# Shaping a minibinder against a Brevibacterium AMP-binding protein

The target is an AMP-binding protein from Brevibacterium.

Target sequence: MPTRFDTILTDALIKEHTSTGAWENKTLLDHLEHWTAERPDSVVSRDPYGSHTYRQLSADTEACARALVDLGVQPGEVVGIHLPNWYEWLVIHLGALKAGAVTNGLIPIYRDREIGYMAKKAAVTVLFVPSRFRKFDYPDMVDRLRDGLPDLRHTIVLDSPGESPFEPRAGLERWTDFLERGAADESAGT

Starting minibinder: QYLFFIYLDEETGLMEPLFIPADAFDDDEALRRDVEEQARENGIDDPEFIERIFRAARRAIERFR

Folding the sequences together gives this model.
């Protein structure tokens, strides 16, 4: 049996404190909306370099969704998330859901062989990668794989902490530029 | 094979994305080590919070199977 790669992001996973039936019909987006309305300044994500609030996550999620739509991502298209479990993992997953896209989580230890197979099989159209993680150059991997990934149109590179800012090149842009375009496009709607 | 799992802590409101490898599905000690390692990478060292994540991960595995 080959390795099956699934994302399980349902109300069932949220439900350690509730019955499974009632919460299966609620999404992470419903939870985000509720907590943002009631507790916008509460911390949603924390790491050694800082913390992020629900207000911030809500705003970044909206900007990400708009930026995906601006890239031409259609409902049902697949967004690959090849990142460590950073705050931005949440932003991209929730932003993709708001854009009507499907997310495909790709664990950080996967390299050329696994990513080439899985991204092709899932028809990933937009891929998010770190610039570098545990001494590995992810943009260089994408350059090596791109000719074998016919559906991949865009790669968004997140600057890793302590690394030099990523220099954009053909098909590879910075996360901050991507997100800024979505933030600037507040009037477009989704 | 992995489960991608967002732990949502209703008490604190924290969302923690986690990756659970298949070799931890039937091995509680391995699961606990994986959860602790990922939590520490994100600056979480509260043992009770980590225990809540571990229990939620085990329930997610049970529902997946």
């Amino acid at each position: 049996m080959p390795t099956r790669f699934d994302t399980i992001l349902t109300d069932a996973l949220i439900k350690e404190h509730t019955s499974t039936g009632a919460w299966e019909n609620k999404t992470l987006l419903d939870h985000l909306e509720h907590w943002t309305a009631e507790r916008p300044d509460s911390v949603v994500s924390r790491d050694p370099y800082g913390s992020h609030t629900y207000r911030q996550l809500s705003a970044d999620t909206e900007a990400c969704a708009r930026a995906l739509v601006d890239l031409g991502v259609q409902p049902g298209e697949v967004v690959g998330i090849h990142l460590p479990n950073w705050y931005e993992w949440l932003v991209i997953h929730l932003g993709a859901l708001k854009a009507g896209a499907v997310t495909n989580g790709l664990i950080p230890i996967y390299r050329d062989r696994e990513i080439g197979y899985m991204a092709k099989k899932a028809a990933v159209t937009v891929l998010f990668v770190p610039s570098r993680f545990r001494k590995f150059d992810y943009p260089d991997m994408v350059d090596r794989l791109r000719d074998g990934l016919p559906d991949l149109r865009h790669t968004i590179v997140l600057d890793s902490p302590g690394e030099s800012p990523f220099e954009p090149r053909a098909g590879l842009e910075r996360w901050t530029d991507f997100l800024e375009r979505g933030a600037a496009d507040e009037s477009a709607g989704t | 094979q992995y489960l991608f799992f967002i732990y949502l802590d209703e008490e604190t409101g924290l969302m923690e994305p986690l990756f659970i490898p298949a070799d931890a599905f039937d091995d509680d000690e391995a699961l606990r080590r994986d959860v602790e390692e990922q939590a520490r990478e994100n600056g979480i060292d509260d043992p009770e919070f980590i225990e809540r994540i571990f229990r939620a991960a085990r329930r997610a595995i049970e529902r997946f199977r």

All structures and changes in binding described here are computed, not measured.

## The strands and neighbouring helices

Should Phe4Pro/Leu14Arg go forward? On the binder's first strand, Phe4 rests against target Gly105, Leu106 and Ile107; on its second, Leu14 meets target Val43 and Val44.

Prediction: optional, as binding seems unaffected, and the starting sequence remains the working design. Pro4 gives up the ring's packing, while Arg14 keeps both valines and reaches the like-charged target Arg46. The binder shifts, and new contacts, including a hydrogen bond from its Tyr2 to the target's Gly105 backbone, may compensate.

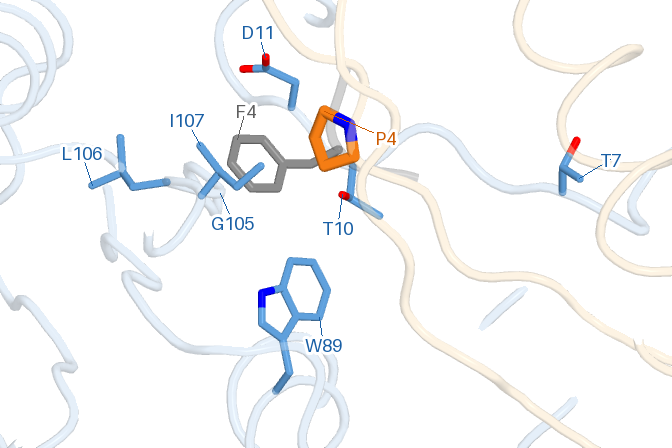
Phe4Pro near target Trp89, Gly105, Leu106 and Ile107, with the old side chain gray, the new one orange and target residues blue. The close-ups each come from a single predicted structure, whose polar contacts are dashed; the text goes by what most predictions agree on, which may be fewer bonds.

Is Glu10Arg/Phe64Asn expected to be a tighter or looser binder? Glu10, in the loop between the strands, grazes target Trp35, and Phe64, on the second helix, has no lasting contact.

Prediction: neither. The pose moves, but both new side chains only brush the target, probably explaining why even a charge reversal is tolerated.

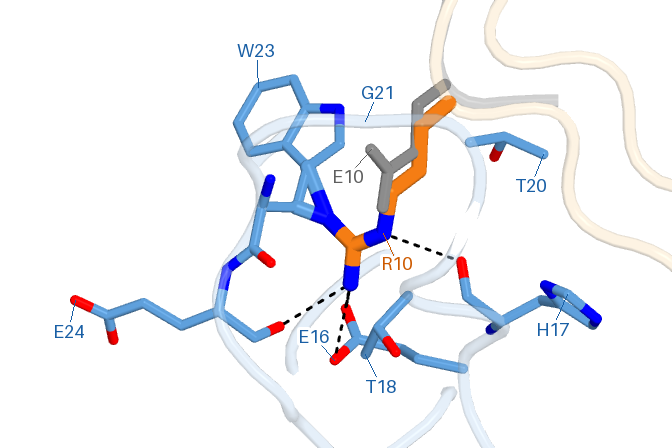
Glu10Arg with target His17, Thr18, Trp23 and Glu24.

Is Gln1Asn/Glu41Lys a gain, a loss or neutral? Binder Gln1 lies against target Arg4, and Glu41, on the first helix, forms a salt bridge with target Arg134.

Prediction: a large loss, with no reliable pose. Lysine would replace attraction to Arg134 with repulsion, though the shortened first residue could also contribute.

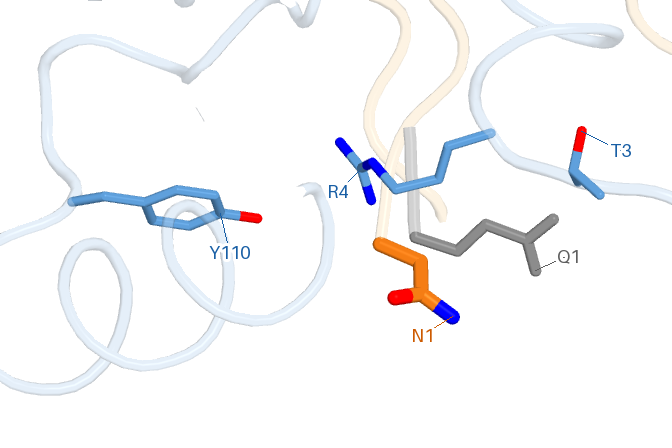
Gln1Asn with target Thr3, Arg4 and Tyr110.

Is Phe5Val/Ile6Phe worth keeping? Binder Phe5 has no stable target contact, while Ile6 nestles among target Leu28, Trp89, Leu90 and His93.

Prediction: no; binding seems badly undermined, and the complex cannot be modelled with confidence. A ring at position 6 may overfill this hydrophobic site, or losing Phe5 may disturb the binder's fold.

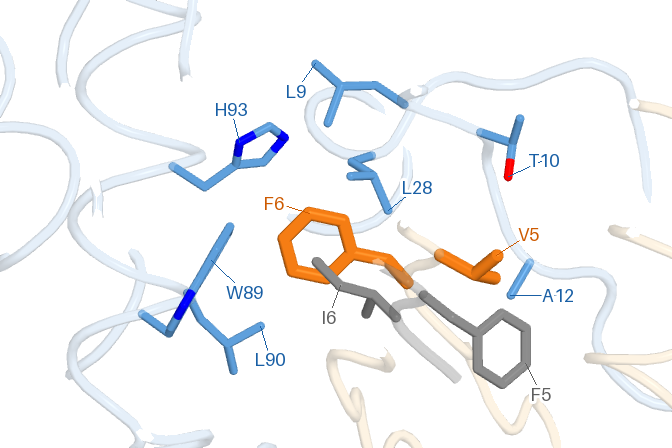
Ile6Phe and Phe5Val with target Leu28, Trp89, Leu90 and His93.

Does Leu8Lys/Arg63His/Phe64Tyr tighten or loosen the modelled binding? Binder Leu8 leans on target His31, Arg63 pairs with target Glu24, and Phe64 makes no regular contact.

Prediction: much looser, without a dependable pose. Lysine puts charge where a nonpolar side chain packed, and histidine is poorly suited to keeping the salt bridge. Either could matter.

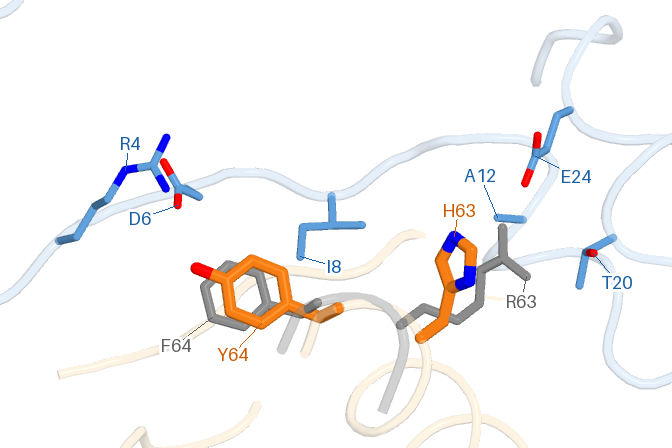
Arg63His and Phe64Tyr, overlaid on the earlier pose, with target Arg4, Thr20 and Glu24.

## The hairpin and its loop

How should Phe4Ala/Met15Ala/Glu41Arg be labelled: gain, loss or neutral? Besides Phe4's packing at target Ile107 and Glu41's bridge to Arg134, this involves binder Met15. It touches target Val44, Tyr54 and Leu90 and pairs backbone to backbone with Val44.

Prediction: a heavy loss, with no convincing placement. The alanines remove hydrophobic bulk and arginine would face a like charge, so several causes are plausible.

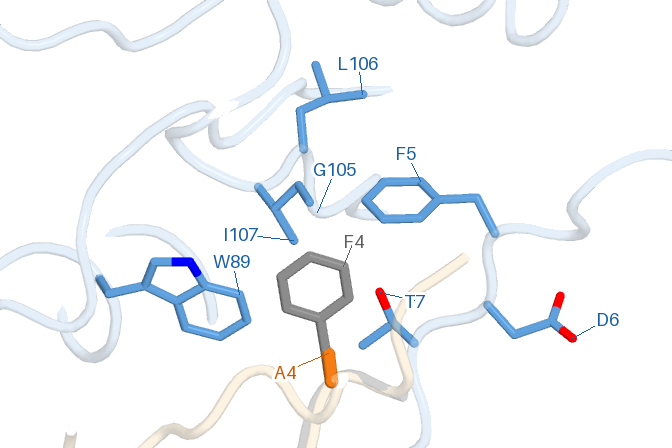
Phe4Ala, superimposed on the earlier pose, with target Trp89, Gly105, Leu106 and Ile107.

Should Glu10Thr/Phe64Lys advance? Again, binder Glu10 only skims target Trp35 and Phe64 has no steady partner.

Prediction: optional; affinity looks unchanged, so the working design stays. Both positions remain peripheral. The pose shifts, bringing binder Tyr2 to target Gly105 and binder Phe5 to target Ile8, without evident benefit.

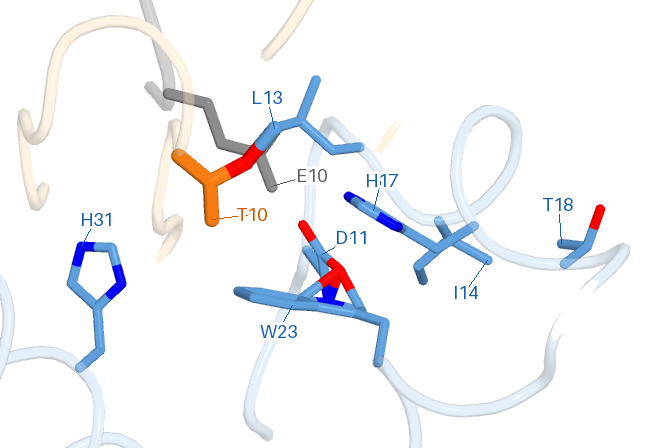
Glu10Thr with target His17, Thr18, Trp23 and His31.

Is Tyr2Glu/Gly13Phe predicted to bind more tightly or more loosely? Binder Tyr2 sits against target Phe5 and Ile107, and the backbone of Gly13, starting the second strand, hydrogen-bonds to target Tyr54.

Prediction: far more loosely, with no trustworthy pose. Glutamate is a poor match for Tyr2's nonpolar neighbours, and a ring replacing glycine may crowd or distort the hairpin.

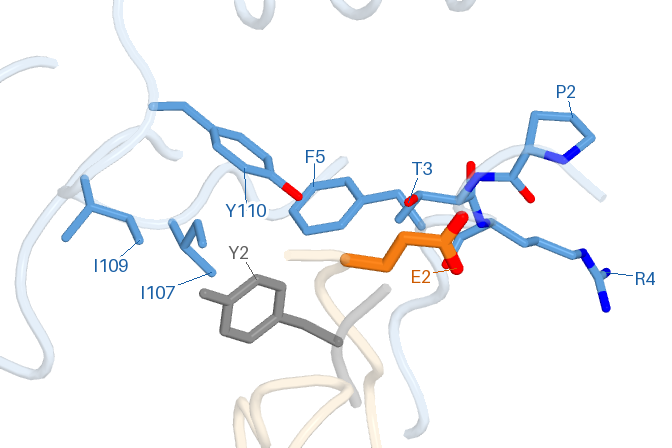
Tyr2Glu, placed on the earlier pose, with target Phe5, Ile107 and Tyr110.

Does Leu3Ala/Glu10Ser/Asn42Tyr count as gain, loss or neutral? Binder Leu3 has no consistent contact, Glu10 grazes target Trp35, and Asn42, on the first helix, hydrogen-bonds to the target's Asn85 backbone.

Prediction: neutral, and not retained. Tyr42 packs and hydrogen-bonds with Asn85, and binder Glu16 bonds to the target's Arg46 backbone. Binder Leu14 leaves target Val44 and the Arg63 salt bridge disappears, suggesting that this bridge is dispensable.

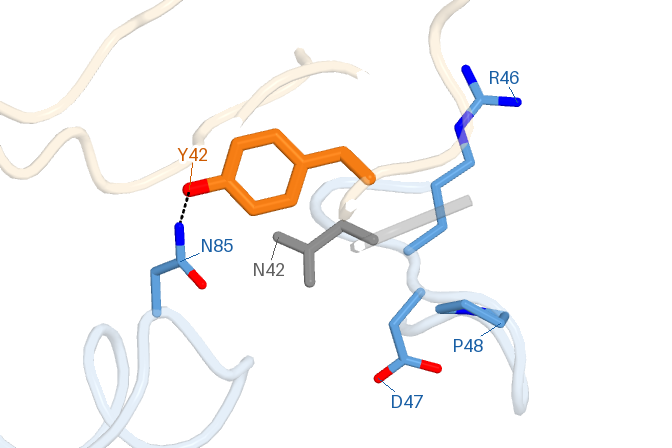
Asn42Tyr with target Arg46, Asp47, Pro48 and Asn85.

Does Leu8Lys/Glu10Met/Ala56Val deserve a place in the next design? Binder Leu8 contacts target His31, Glu10 skims Trp35, and Ala56, on the second helix, has no regular target partner.

Prediction: no; binding seems severely weakened, and no pose is reliable. Leu8Lys now features in two such mutants, making charge beside His31 the leading suspect, although it is never tested alone.

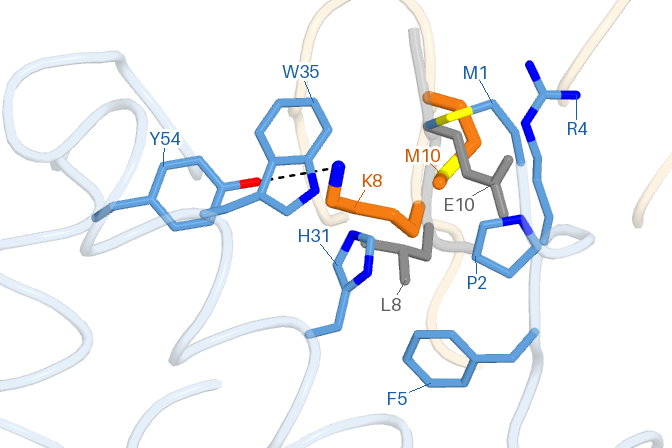
Leu8Lys and Glu10Met with target His31, Trp35 and Tyr54.

## Along the second strand

Is Glu10Ser/Leu14Ile/Met15Phe computed to be tighter or looser? Binder Glu10 brushes target Trp35, Leu14 covers Val43 and Val44, and Met15 reaches Val44, Tyr54 and Leu90.

Prediction: much looser, with the placement uncertain. Ser10 was tolerated earlier and Ile14 is a conservative swap, so the rigid ring at 15 may not fit where flexible methionine does.

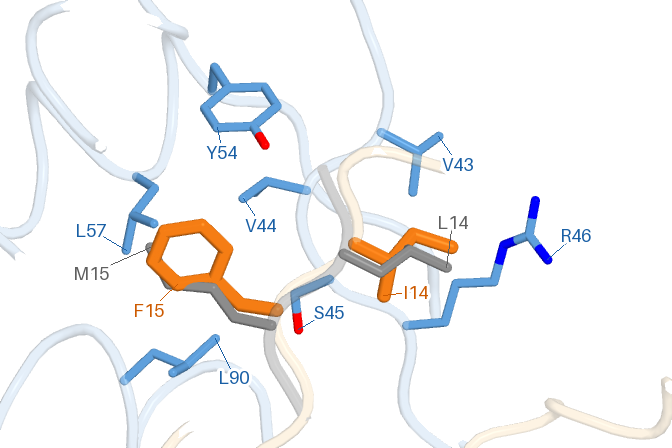
Met15Phe and Leu14Ile with target Val43, Val44, Tyr54 and Leu90.

Is Phe4Val/Met15Arg a gain, a loss or neutral? Binder Phe4 covers target Gly105 through Ile107, and Met15 fills the space by Val44 and Leu90.

Prediction: a large loss, with no credible complex. Since even proline was tolerated at 4, burying arginine's charge at 15 is the likelier problem.

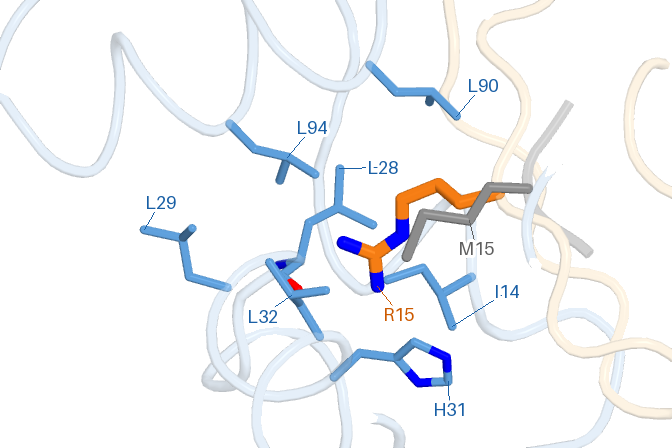
Met15Arg, laid onto the earlier pose, with target Leu28, His31, Leu32 and Leu90.

Should Leu14Arg/Phe19Trp be carried forward? Binder Leu14 touches target Val43 and Val44, while Phe19 lies against target Pro84, Asn85, Trp89 and Ile107.

Prediction: yes; binding seems to improve, and this becomes the working design. In a shifted pose, Trp19 spreads over target Ile107, Pro108 and Ile109. Arg14 keeps the valines despite approaching Arg46, binder Tyr2 gains target Gly105 and Met118, and binder Glu16 meets target Ser45. The broader ring plausibly suits this nonpolar loop, but neither mutation is isolated.

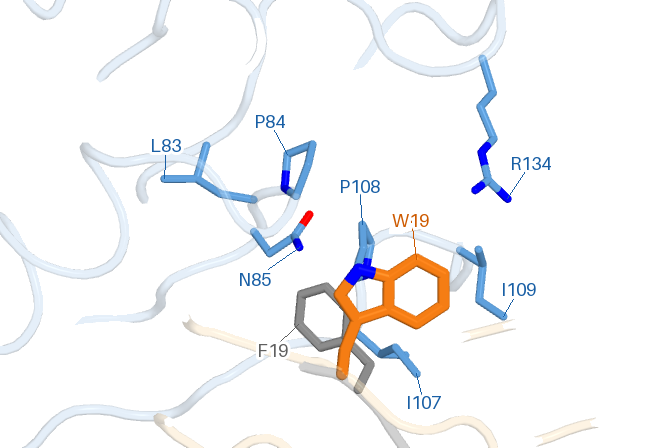
Phe19Trp with target Pro84, Asn85, Ile107, Pro108 and Ile109.

## Around the target's Trp89 and Ile107

Against this working design, is Tyr2Glu/Arg14Gln/Glu37Asp expected to be tighter or looser? Binder Tyr2 now bonds to target Gly105 and packs against Ala12, Ile107, Tyr110 and Met118. Arg14 touches target Val43, Val44 and Arg46, and Glu37, on the first helix, bridges to target Arg134.

Prediction: looser. As the pose moves, Glu2 hydrogen-bonds to Tyr110 and keeps Ile107 but loses its other partners. Gln14 retains only Val44, and the shorter Asp37 loses the bridge. These losses probably outweigh any relief of repulsion at Arg46.

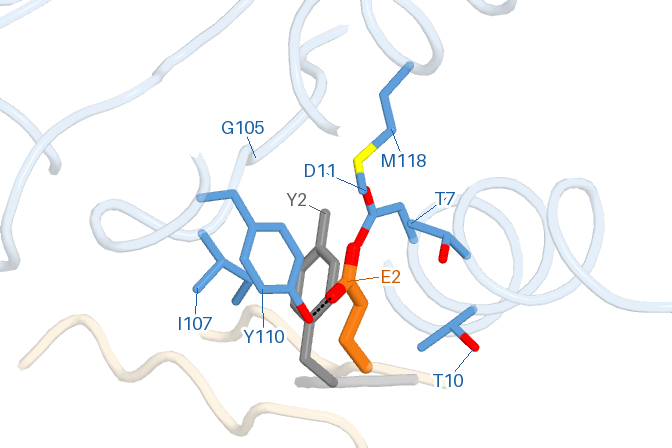
Tyr2Glu with target Gly105, Ile107, Tyr110 and Met118.

Which label fits Phe4Leu/Met15Glu/Phe64Leu: gain, loss or neutral? Binder Phe4 contacts target Trp89 and Gly105 through Ile107. Met15 sits among target Leu28, His31, Leu32, Val44 and Leu90, and Phe64 grazes Lys15 and Glu16.

Prediction: a severe loss, with no well-defined pose. A carboxylate among those leucines is the likeliest cause. Smaller, aromatic and charged replacements for Met15 have all fared similarly, though always alongside other mutations.

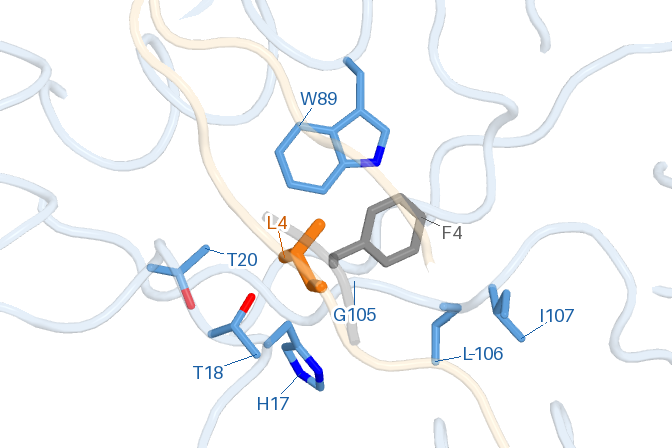
Phe4Leu, overlaid on the earlier pose, with target Trp89, Gly105, Leu106 and Ile107.

Should Glu10Val/Trp19Leu be adopted? Binder Glu10 skims target Trp35, and Trp19 spans target Ile107 through Ile109.

Prediction: no; binding seems greatly reduced. Val10 stays marginal, while Leu19 holds only Pro108. The binder shifts, picking up contacts at target His93 and Val44 but losing its Glu37 salt bridge. Given position 10's earlier tolerance, the missing ring is the probable cause.

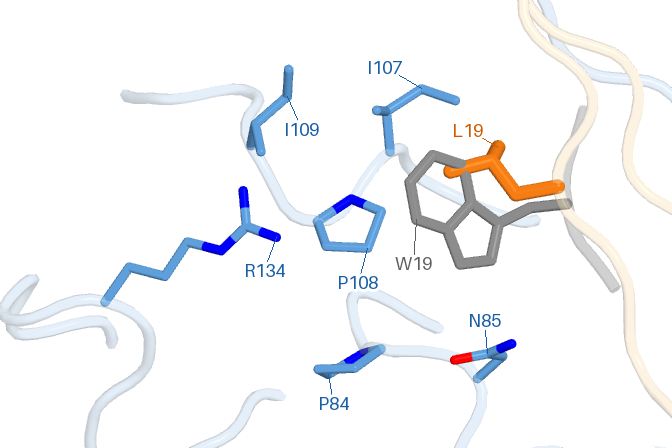
Trp19Leu with target Ile107, Pro108, Ile109 and Arg134.

Is Phe4Tyr/Ile6Val/Leu18Ile modelled as a tighter or looser binder? Binder Phe4 rests on target Trp89 and Gly105 through Ile107, Ile6 meets Leu28, Trp89 and Leu90, and Leu18, on the second strand, brushes Asn85.

Prediction: tighter, making it the working design. Tyr4 keeps the ring's packing and adds hydrogen bonds to target Trp89 and the backbone of Leu83, Pro84 and Asn85. Val6 and Ile18 keep their predecessors' partners. Binder Met15 gains target Tyr54 and Trp19 gains Asn85, while Asn42 loses a bond to the target's Arg46 backbone. The new hydroxyl is an appealing explanation, but the three mutations arrive together.

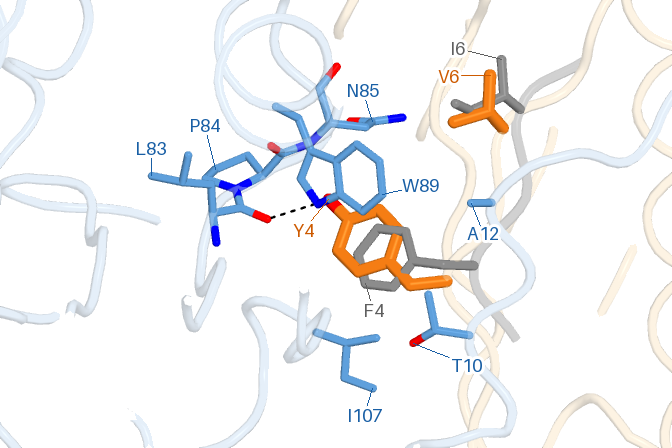
Phe4Tyr and Ile6Val with target Leu83, Pro84, Asn85, Trp89 and Ile107.

## What this target wants

The best design carries Phe4Tyr/Ile6Val/Leu14Arg/Leu18Ile/Phe19Trp. It has a confidently modelled interface and is predicted to bind far better than the start.

Final sequence: QYLYFVYLDEETGRMEPIWIPADAFDDDEALRRDVEEQARENGIDDPEFIERIFRAARRAIERFR

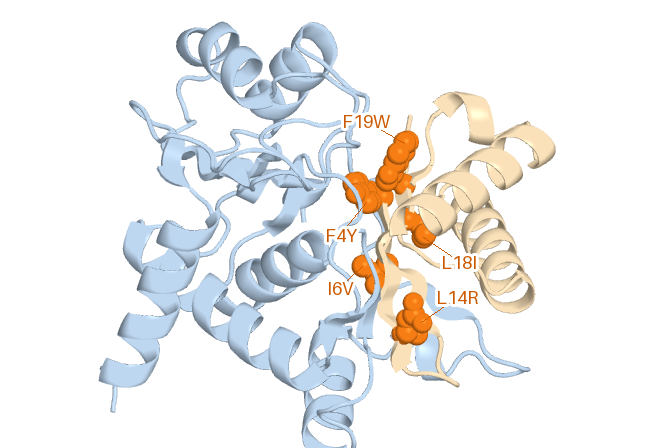
The final complex, with the target pale blue, the binder pale orange and side chains that differ from the start as orange spheres.

The predictions favor a hairpin whose second strand pairs with target Val44 and hydrogen-bonds to Tyr54 and Asn85 through the backbone at binder Gly13 and Pro17. They favor flexible, nonpolar methionine at binder position 15, a modest aliphatic side chain at 6 and leucine at 8.

Around target Ile107, they favor aromatics: tyrosine at binder positions 2 and 4, where it can both pack and hydrogen-bond, and tryptophan at 19. Glutamates at 37 and 41 complement target Arg134. Positions 10 and 64 look permissive, and 14 accepts leucine or arginine.

Because every mutant combines changes, the cautions are inferences. The predictions argue against charge at binder positions 2, 8 and 15, rings at 6, 13 and 15, a smaller side chain at 15 or 19, and positive charge facing target Arg134.